# Reshaping an Antibody Interface on an Rrf2 Family Transcriptional Regulator

The most distinctive feature of this site is an exposed arginine near the start of the target, a positive charge that a binder can answer with an acid. Around it lie a nonpolar helical patch, a glutamate and further arginines. The target is an Rrf2 family transcriptional regulator from Chloroflexota; proteins of this family are bacterial DNA-binding regulators.

Target sequence: MKLSTRTRYGTRALLELALHRSETPVFLKDIAREQEISLPYLEHIIAPLIAGGIIRSTKGPRGGISLARKPQDIRLIEITRLLEGSLAPVECIDNPGVCTRSSACVTRDVWTKMKEGMDEVLESTTLQDLVENHRKKSAAEPSMFYI

Starting antibody, heavy and light variable domains: VH: QVQLPESGPRLVKPSETLSLTCSVSGESISTRGNFWTWIRQHPGKGLEWIGNIAYFGLTNYSPSLKTRLTISIDTSKNQFYLRLNSATAADTAVYYCARHRVYLDDDEDTEDGTDVWGQGTTVTVSS VL: DIVMTQSPLSLPVTPGEPASISCRSSQSLLLSNGNNYLDWYLQKPGQSPQLLIYLASNRASGVPDRFSGSGSGTYFTLKISRVEAEDVGVYYCMQSIEVEATFGQGTKVEIK

Predicted structure:
Amino acid sequence: MKLSTRTRYGTRALLELALHRSETPVFLKDIAREQEISLPYLEHIIAPLIAGGIIRSTKGPRGGISLARKPQDIRLIEITRLLEGSLAPVECIDNPGVCTRSSACVTRDVWTKMKEGMDEVLESTTLQDLVENHRKKSAAEPSMFYI
Amino acid sequence: QVQLPESGPRLVKPSETLSLTCSVSGESISTRGNFWTWIRQHPGKGLEWIGNIAYFGLTNYSPSLKTRLTISIDTSKNQFYLRLNSATAADTAVYYCARHRVYLDDDEDTEDGTDVWGQGTTVTVSS
Amino acid sequence: DIVMTQSPLSLPVTPGEPASISCRSSQSLLLSNGNNYLDWYLQKPGQSPQLLIYLASNRASGVPDRFSGSGSGTYFTLKISRVEAEDVGVYYCMQSIEVEATFGQGTKVEIK
Repeated sequence: MKLSTRTRYGTRALLELALHRSETPVFLKDIAREQEISLPYLEHIIAPLIAGGIIRSTKGPRGGISLARKPQDIRLIEITRLLEGSLAPVECIDNPGVCTRSSACVTRDVWTKMKEGMDEVLESTTLQDLVENHRKKSAAEPSMFYI
Repeated sequence: QVQLPESGPRLVKPSETLSLTCSVSGESISTRGNFWTWIRQHPGKGLEWIGNIAYFGLTNYSPSLKTRLTISIDTSKNQFYLRLNSATAADTAVYYCARHRVYLDDDEDTEDGTDVWGQGTTVTVSS
Repeated sequence: DIVMTQSPLSLPVTPGEPASISCRSSQSLLLSNGNNYLDWYLQKPGQSPQLLIYLASNRASGVPDRFSGSGSGTYFTLKISRVEAEDVGVYYCMQSIEVEATFGQGTKVEIK
């Protein structure tokens, strides 16, 4: 199982917005530069985030995007579900109709437990938690090391 | 084909809760990119967006209704719901459930927009 | 709230002739991905609304090619190249550049 590039870049983009301490919107090109991600790719993923009410596009003098909810109110499961869908190990966990044989599904209990473990991590982790972890790591590794 | 029949009481007394069910048939309610939506239309008036819900429970509400509004989902029944507390005569309307899709070029050949609507159910709030 | 303003509000038509409806938004509907988040809907008498045009200019499945949408930013137009009797009803524009969607007032199209 691998998170898609869409989910990884979307999560990093949202982290950049959360790290921004002003209420001013941030341009996609600046997010792409700071997070070293593809601008065209970032442009493809903002529509689901707007439709879900996670970000807002602003057209005032500054333009760009901003968070529509506080970072503590944005759980990682919401980001992954908007951008990725289910991260189930096998399809039949999210869509029971695809598994028509009871004996063919005896291993589904294991895969269900794996999905529940992943969902629990994503459910209990907020964007604010990522902000705090980022700040702790940044404080431990001085940025001026390579000047 | 995807169909979205609405159901629930057609007469609601003032101060009571307006409750509606949308049954999704022809596809799983858990489809990514779908935002399950409530829209209403007052007699002789235009359309008003009420709110939406994603299959994993993320909700958004119209600011004017937010304090009285709850939208919920039951993926095991393939249904989503509208509850509007403290109903008044101003809540008399035709209520639609609808599917709003967000287009993703790299996933599949799908349309954007509110492409599937229920038939609508008239709810009257009066004593 | 983004205000959507339609013109005209009433449009009597003669079958076989063209018709045009405009929609103006109080803010730009152009997103940085290059799309304009403006839809057009038709509500025929006694029916639910149906999607005609999404993302300003794309016809929804099953919509006749006599319907076309154009525009960008804050001004959009729905055109019917040759009106048919079945095209009567109320036409709405809607913005979805914000999660809290808003509709125009509607344009009632009816036969003269």

Residues are numbered sequentially along each chain. The arginine is target R6, and in the starting model heavy-chain D106 formed a salt bridge with it. Heavy-chain F35, F56, L58 and V102 covered nonpolar target surface, while light-chain E100 paired with target R56.

Structures and outcomes alike were computed, not measured: each substitution was judged by how a structure prediction model scored the resulting interface. Each candidate was compared with the parent sequence, the best design so far.

## 1. Heavy-chain T110->F and light-chain V99->A

This candidate changed one residue in CDR-H3 and one in CDR-L3. Predicted affinity was about the same, so the parent sequence stayed. Heavy-chain position 110 had no steady target contact before or after. Light-chain V99 had packed against target G53; the smaller A99 only grazed I50, A51 and G53. That contact was probably minor enough to lose cheaply.

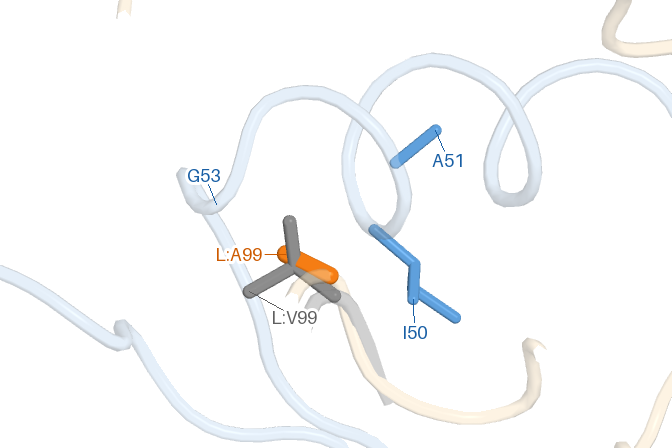
Light-chain V99->A, with the old side chain in gray, the new one in orange and target residues I50, A51 and G53 in blue. In every panel, a dashed line is a polar contact in that particular model; the description keeps to bonds found in a majority of the models.

## 2. Heavy-chain E108->D and light-chain E98->Q

Here an acid in CDR-H3 was shortened and one in CDR-L3 became a neutral amide. The modelled interface improved, and this candidate became the parent sequence. Yet heavy-chain position 108 touched nothing steadily in either version, and light-chain position 98 stayed at the fringe of target I50 and R56. The contacts do not explain the gain, nor say which substitution brought it.

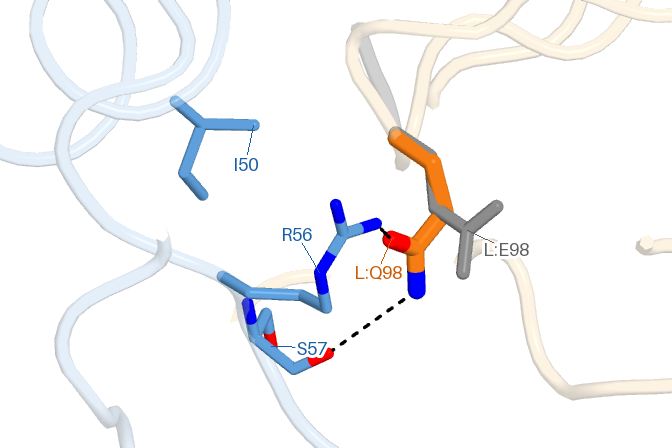
Light-chain E98->Q beside target residues I50, R56 and S57.

## 3. Heavy-chain V102->I and heavy-chain D105->Y

Both substitutions fell in CDR-H3. The modelled interaction became far weaker, and the parent sequence was kept. V102 had packed on target A47, P48 and A51, and D105 had hydrogen-bonded to H44. In the new model the antibody sat differently: I102 made only slight contact with I50, while Y105 packed on L28 and its backbone hydrogen-bonded to S57. The added bulk may not have fitted the original arrangement.

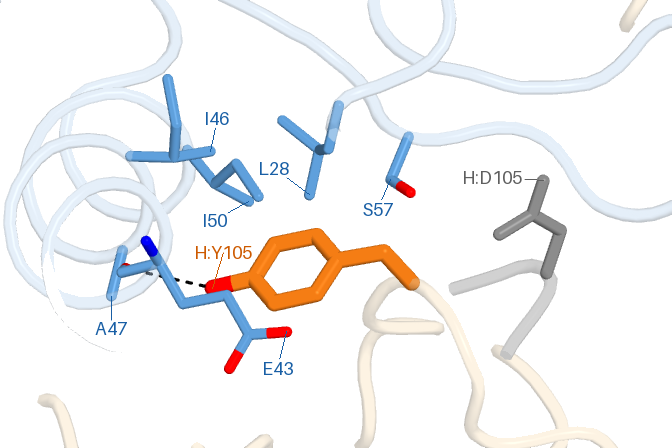
Heavy-chain D105->Y, with the old binder laid onto the new pose, near target residues L28, E43, I46, A47, I50 and S57.

## 4. Heavy-chain D106->K and light-chain E100->R

This candidate reversed two charges, one in CDR-H3 and one in CDR-L3. By the score it was far inferior, leaving the parent sequence in place. D106 had been in a salt bridge with target R6, and E100 in another with target R56. The model placed neither replacement reliably. Putting positive side chains opposite arginines would be expected to swap attraction for repulsion at both sites.

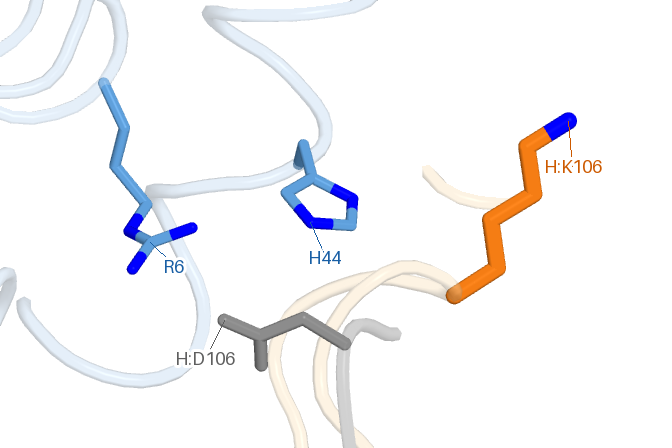
Heavy-chain D106->K, laid onto the earlier design's pose, with target residues R6 and H44.

## 5. Heavy-chain Y55->L and light-chain L31->I

An aromatic residue in CDR-H2 became aliphatic, and a leucine in CDR-L1 became its branched isomer. Predicted affinity decreased sharply; the parent sequence remained. Y55 had packed on target R81, and L31 on target I46, A47 and I50. The candidate had no dependable placement, so its new contacts cannot be read. Losing the aromatic ring beside R81 may have contributed, but the pair was not separated.

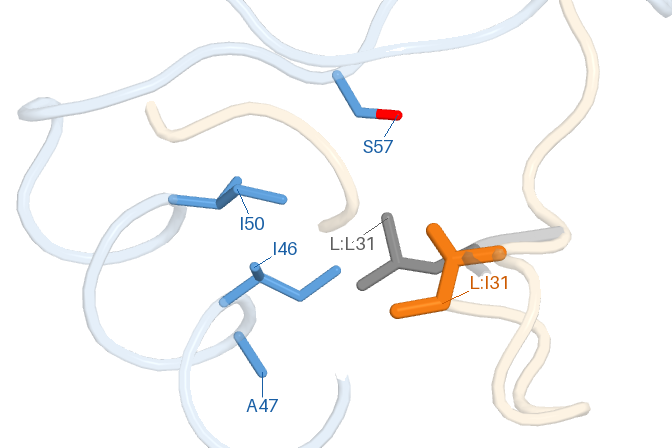
Light-chain L31->I, laid onto the earlier design's pose, with target residues I46, A47, I50 and S57.

## 6. Heavy-chain V102->S and heavy-chain L104->T

Two nonpolar CDR-H3 residues were exchanged for smaller or more polar ones. The modelled interface deteriorated greatly, and the parent sequence did not change. V102 had covered target A47, P48 and A51, with L104 beside it on P48. The replacements could not be positioned with confidence. A likely reason is that hydroxyl-bearing side chains offered this nonpolar patch less greasy surface.

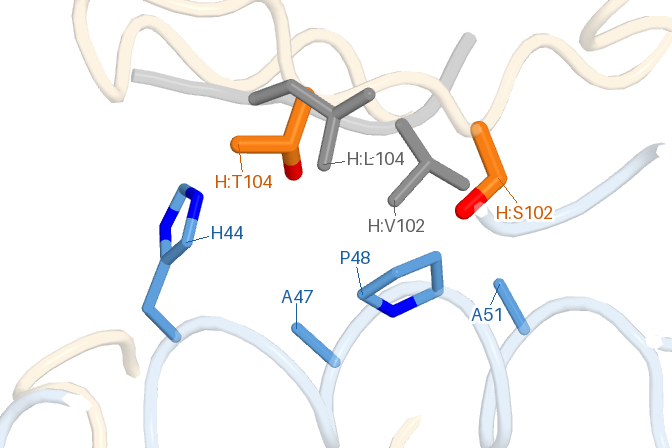
Heavy-chain V102->S and L104->T near target residues H44, A47, P48 and A51.

## 7. Heavy-chain H100->D and light-chain Q98->D

Each substitution introduced an acid, one in CDR-H3 and one in CDR-L3. The modelled interaction weakened severely, so the parent sequence stood. H100 had made no steady target contact, and Q98 had lain only at the edge of target I50 and R56. The new model gave no trustworthy arrangement. The earlier contacts do not account for so large a loss, particularly as an acid near R56 might look favorable on charge alone.

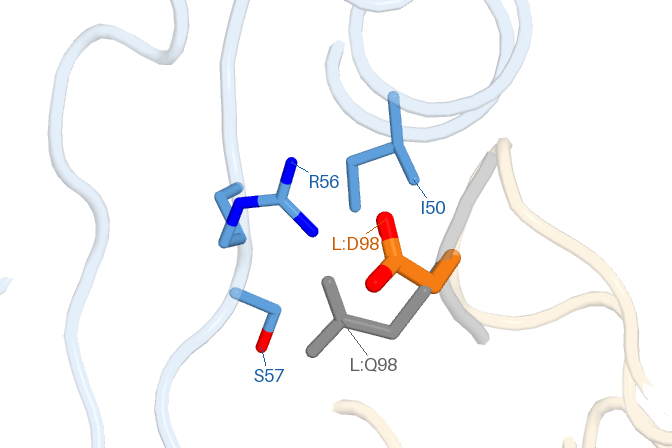
Light-chain Q98->D, laid onto the earlier design's pose, with target residues I50, R56 and S57.

## 8. Heavy-chain R32->W and light-chain E100->W

Two charged residues, in CDR-H1 and CDR-L3, became tryptophans. This candidate was far inferior by the score, and the parent sequence held. R32 had sat near target R6, a like charge, while packing on G85. W32 gained contacts with L83 and E84 and hydrogen-bonded to the backbone of R81. At the other site, W100 lost the salt bridge to target R56 and touched nothing steadily, a plausible cost of removing the negative charge.

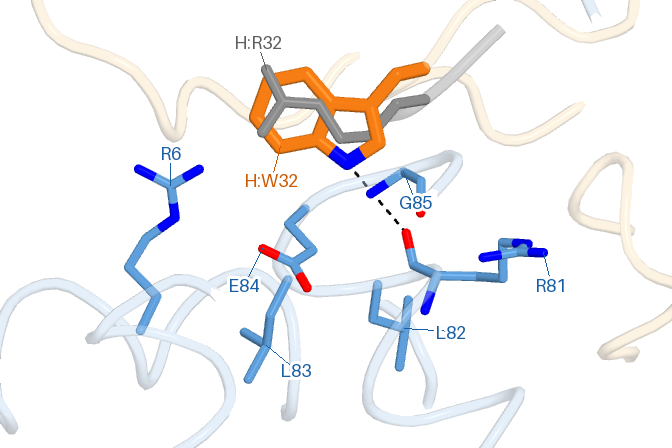
Heavy-chain R32->W with target residues R6, R81, L82, L83, E84 and G85.

## 9. Heavy-chain R32->Q and light-chain G34->L

A charged CDR-H1 residue became neutral, and a CDR-L1 glycine gained a side chain. Predicted affinity increased, making this candidate the parent sequence. Q32 removed the like charge near target R6, packed on E84 and G85, and hydrogen-bonded to the backbone of L83. L34 packed on target P40 and E43, where G34 had made no steady contact. Relief of repulsion and added nonpolar surface both fit the result, but their shares are unknown.

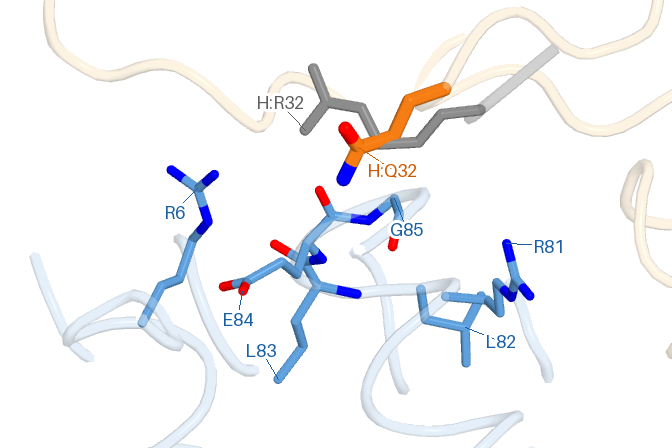
Heavy-chain R32->Q with target residues R6, R81, L82, L83, E84 and G85.

## 10. Heavy-chain F56->P and light-chain N35->R

This candidate put a proline in CDR-H2 and an arginine in CDR-L1. The modelled interface became much worse, and the parent sequence was retained. F56 had packed on target E78, R81 and L82; N35 had hydrogen-bonded to target E43. Neither new residue was placed reliably. Proline's loss of the broad aromatic ring is a reasonable suspect, though the paired arginine leaves the cause open.

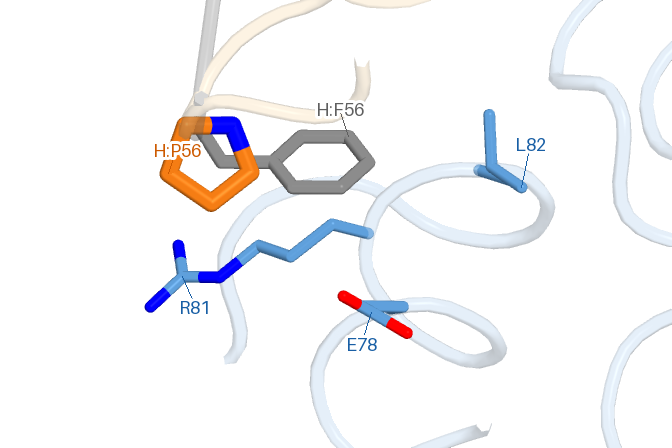
Heavy-chain F56->P, laid onto the earlier design's pose, with target residues E78, R81 and L82.

## 11. Heavy-chain T110->F, heavy-chain D112->Y and light-chain I97->L

Two CDR-H3 residues became aromatic, and one CDR-L3 residue was swapped for its isomer. The modelled interaction grew stronger, and this candidate became the parent sequence. F110 now packed on target H44 and A47, while heavy-chain L104 shifted from P48 toward Y41 and H44. Position 112 still had no steady contact, and L97 kept the packing of I97 on S57. The extra aromatic surface at 110 may have helped, but the three substitutions were never separated.

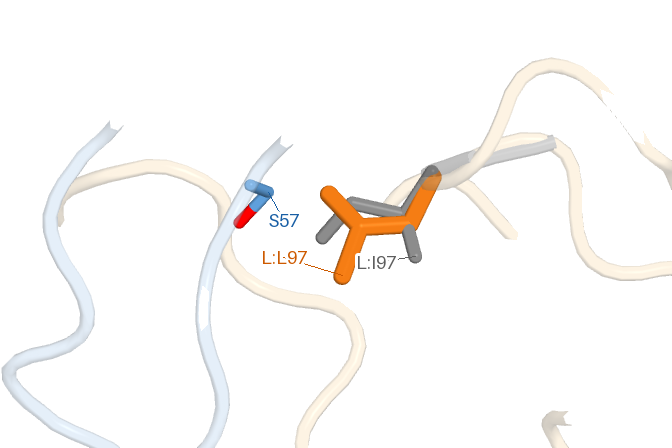
Light-chain I97->L beside target residue S57.

## 12. Heavy-chain D106->T and light-chain L34->Y

A CDR-H3 acid became neutral, and a CDR-L1 leucine became aromatic. Predicted affinity was essentially unchanged, so the parent sequence stayed. T106 only brushed target R6, but heavy-chain D108 formed a salt bridge with that arginine instead. This substitute acid may have offset the loss. Y34 packed on the same target residues as L34: P40, E43 and H44.

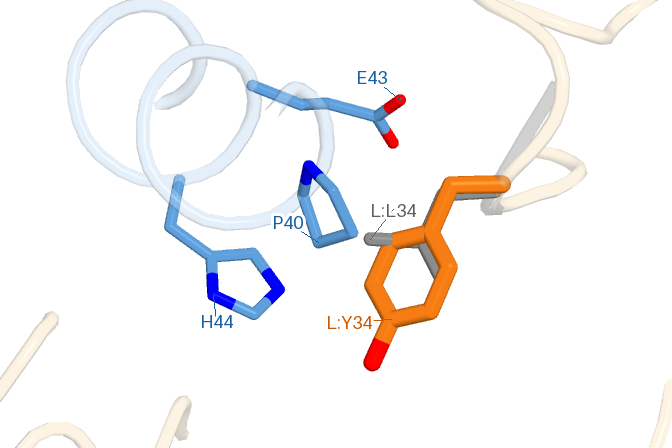
Light-chain L34->Y with target residues P40, E43 and H44.

## 13. Heavy-chain L58->H and light-chain S32->R

A nonpolar CDR-H2 residue became polar, and a small CDR-L1 residue became long and positive. The modelled interface deteriorated heavily; the parent sequence was unchanged. L58 had packed on target G52, I54 and L82, whereas H58 packed on R69 and hydrogen-bonded to the backbone of G52. R32 kept contact with L28 but lost S32's packing on L39 and its hydrogen bond to E43. Reduced nonpolar cover is one likely reason.

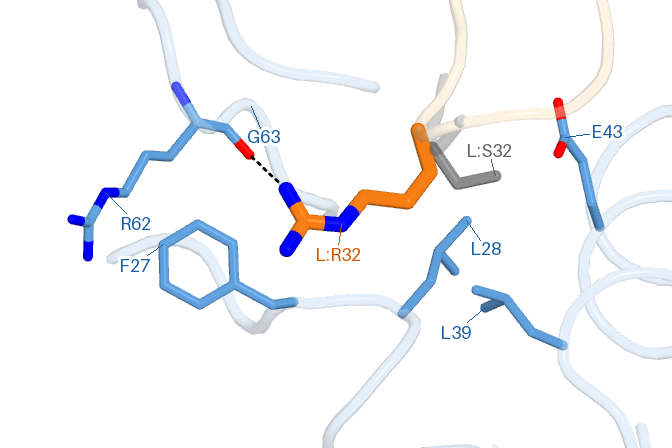
Light-chain S32->R with target residues F27, L28, L39, E43, R62 and G63.

## 14. Heavy-chain T59->L and light-chain S28->D

These substitutions altered CDR-H2 and CDR-L1. By the score the candidate was level with the parent sequence, which stayed in place. The hydrogen bond from position 59 to target R69 came from the antibody backbone and survived the new side chain, which probably explains the tolerance. Light-chain D28 merely skimmed target P61, where S28 had made no steady contact.

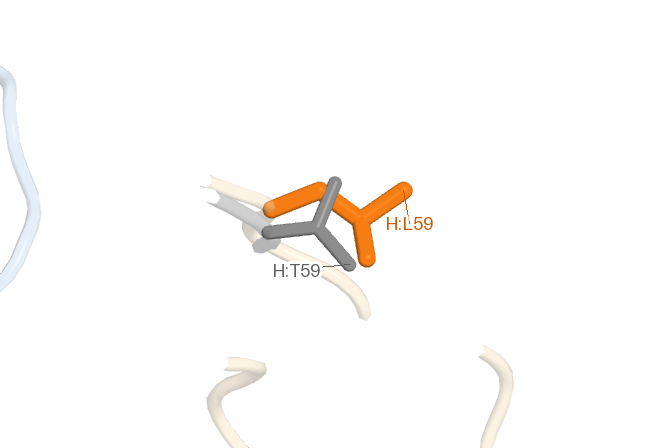
Heavy-chain T59->L, with no target residue close enough to be drawn.

## 15. Heavy-chain T59->Y and heavy-chain V102->T

One substitution lay in CDR-H2, the other in CDR-H3. The modelled interaction was neither appreciably stronger nor weaker, and the parent sequence remained. Y59 preserved the backbone hydrogen bond to target R69. T102 still packed on target A47, P48 and A51, as V102 had. Threonine's similar size probably let it fill the same space.

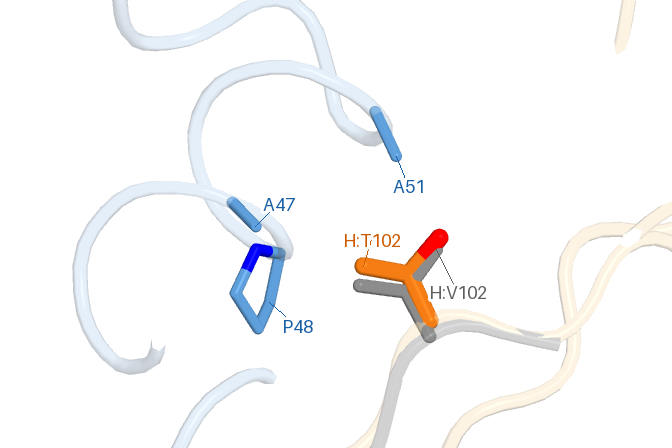
Heavy-chain V102->T with target residues A47, P48 and A51.

## The resulting design

The best design was the candidate from section 11, predicted to be far superior to the starting antibody. It combined heavy-chain R32->Q, E108->D, T110->F and D112->Y with light-chain G34->L, I97->L and E98->Q.

Final antibody, heavy and light variable domains: VH: QVQLPESGPRLVKPSETLSLTCSVSGESISTQGNFWTWIRQHPGKGLEWIGNIAYFGLTNYSPSLKTRLTISIDTSKNQFYLRLNSATAADTAVYYCARHRVYLDDDDDFEYGTDVWGQGTTVTVSS VL: DIVMTQSPLSLPVTPGEPASISCRSSQSLLLSNLNNYLDWYLQKPGQSPQLLIYLASNRASGVPDRFSGSGSGTYFTLKISRVEAEDVGVYYCMQSLQVEATFGQGTKVEIK

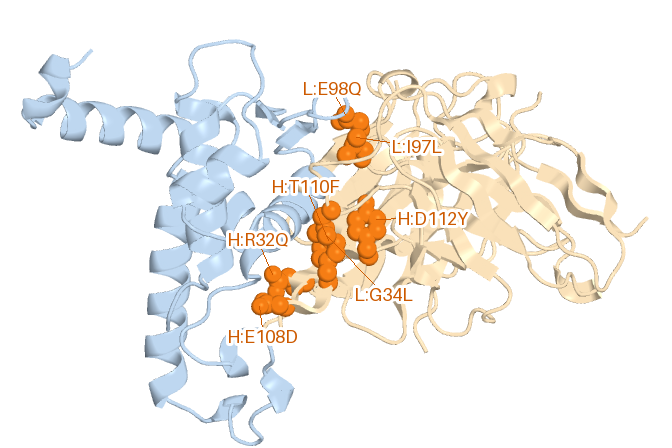
The whole final complex, with the target in pale blue, the binder in pale orange and the side chains that differ from the start as orange spheres.

## What this target wants from a binder

The predictions favored an acid facing target R6. Heavy-chain D106 filled that role, and threonine was tolerated there when D108 took over the salt bridge. They also favored keeping light-chain E100 opposite target R56: both candidates that replaced it were far weaker, though each carried a second substitution.

Across target G52, I54, E78, R81 and L82, the modelled interface relied on heavy-chain Y55, F56 and L58. Large aromatic or aliphatic side chains appear to suit these positions, since leucine, proline and histidine, respectively, each appeared in a much weaker pair. Heavy-chain V102 belongs against A47, P48 and A51. Threonine could replace it, while isoleucine and serine occurred only in poor combinations.

Near target E43, light-chain S32 and N35 supplied hydrogen bonds. Arginine is best avoided at both on present evidence, despite its opposite charge, although neither case was isolated. Leucine or tyrosine served at light-chain position 34. At heavy-chain position 32, neutral glutamine came with a gain, and tryptophan with a loss that may belong to its partner.

Heavy-chain position 59 was permissive, because its contact came from the backbone. The safest course favored by these predictions is to preserve the charge pairs and nonpolar cover, and to test promising substitutions singly.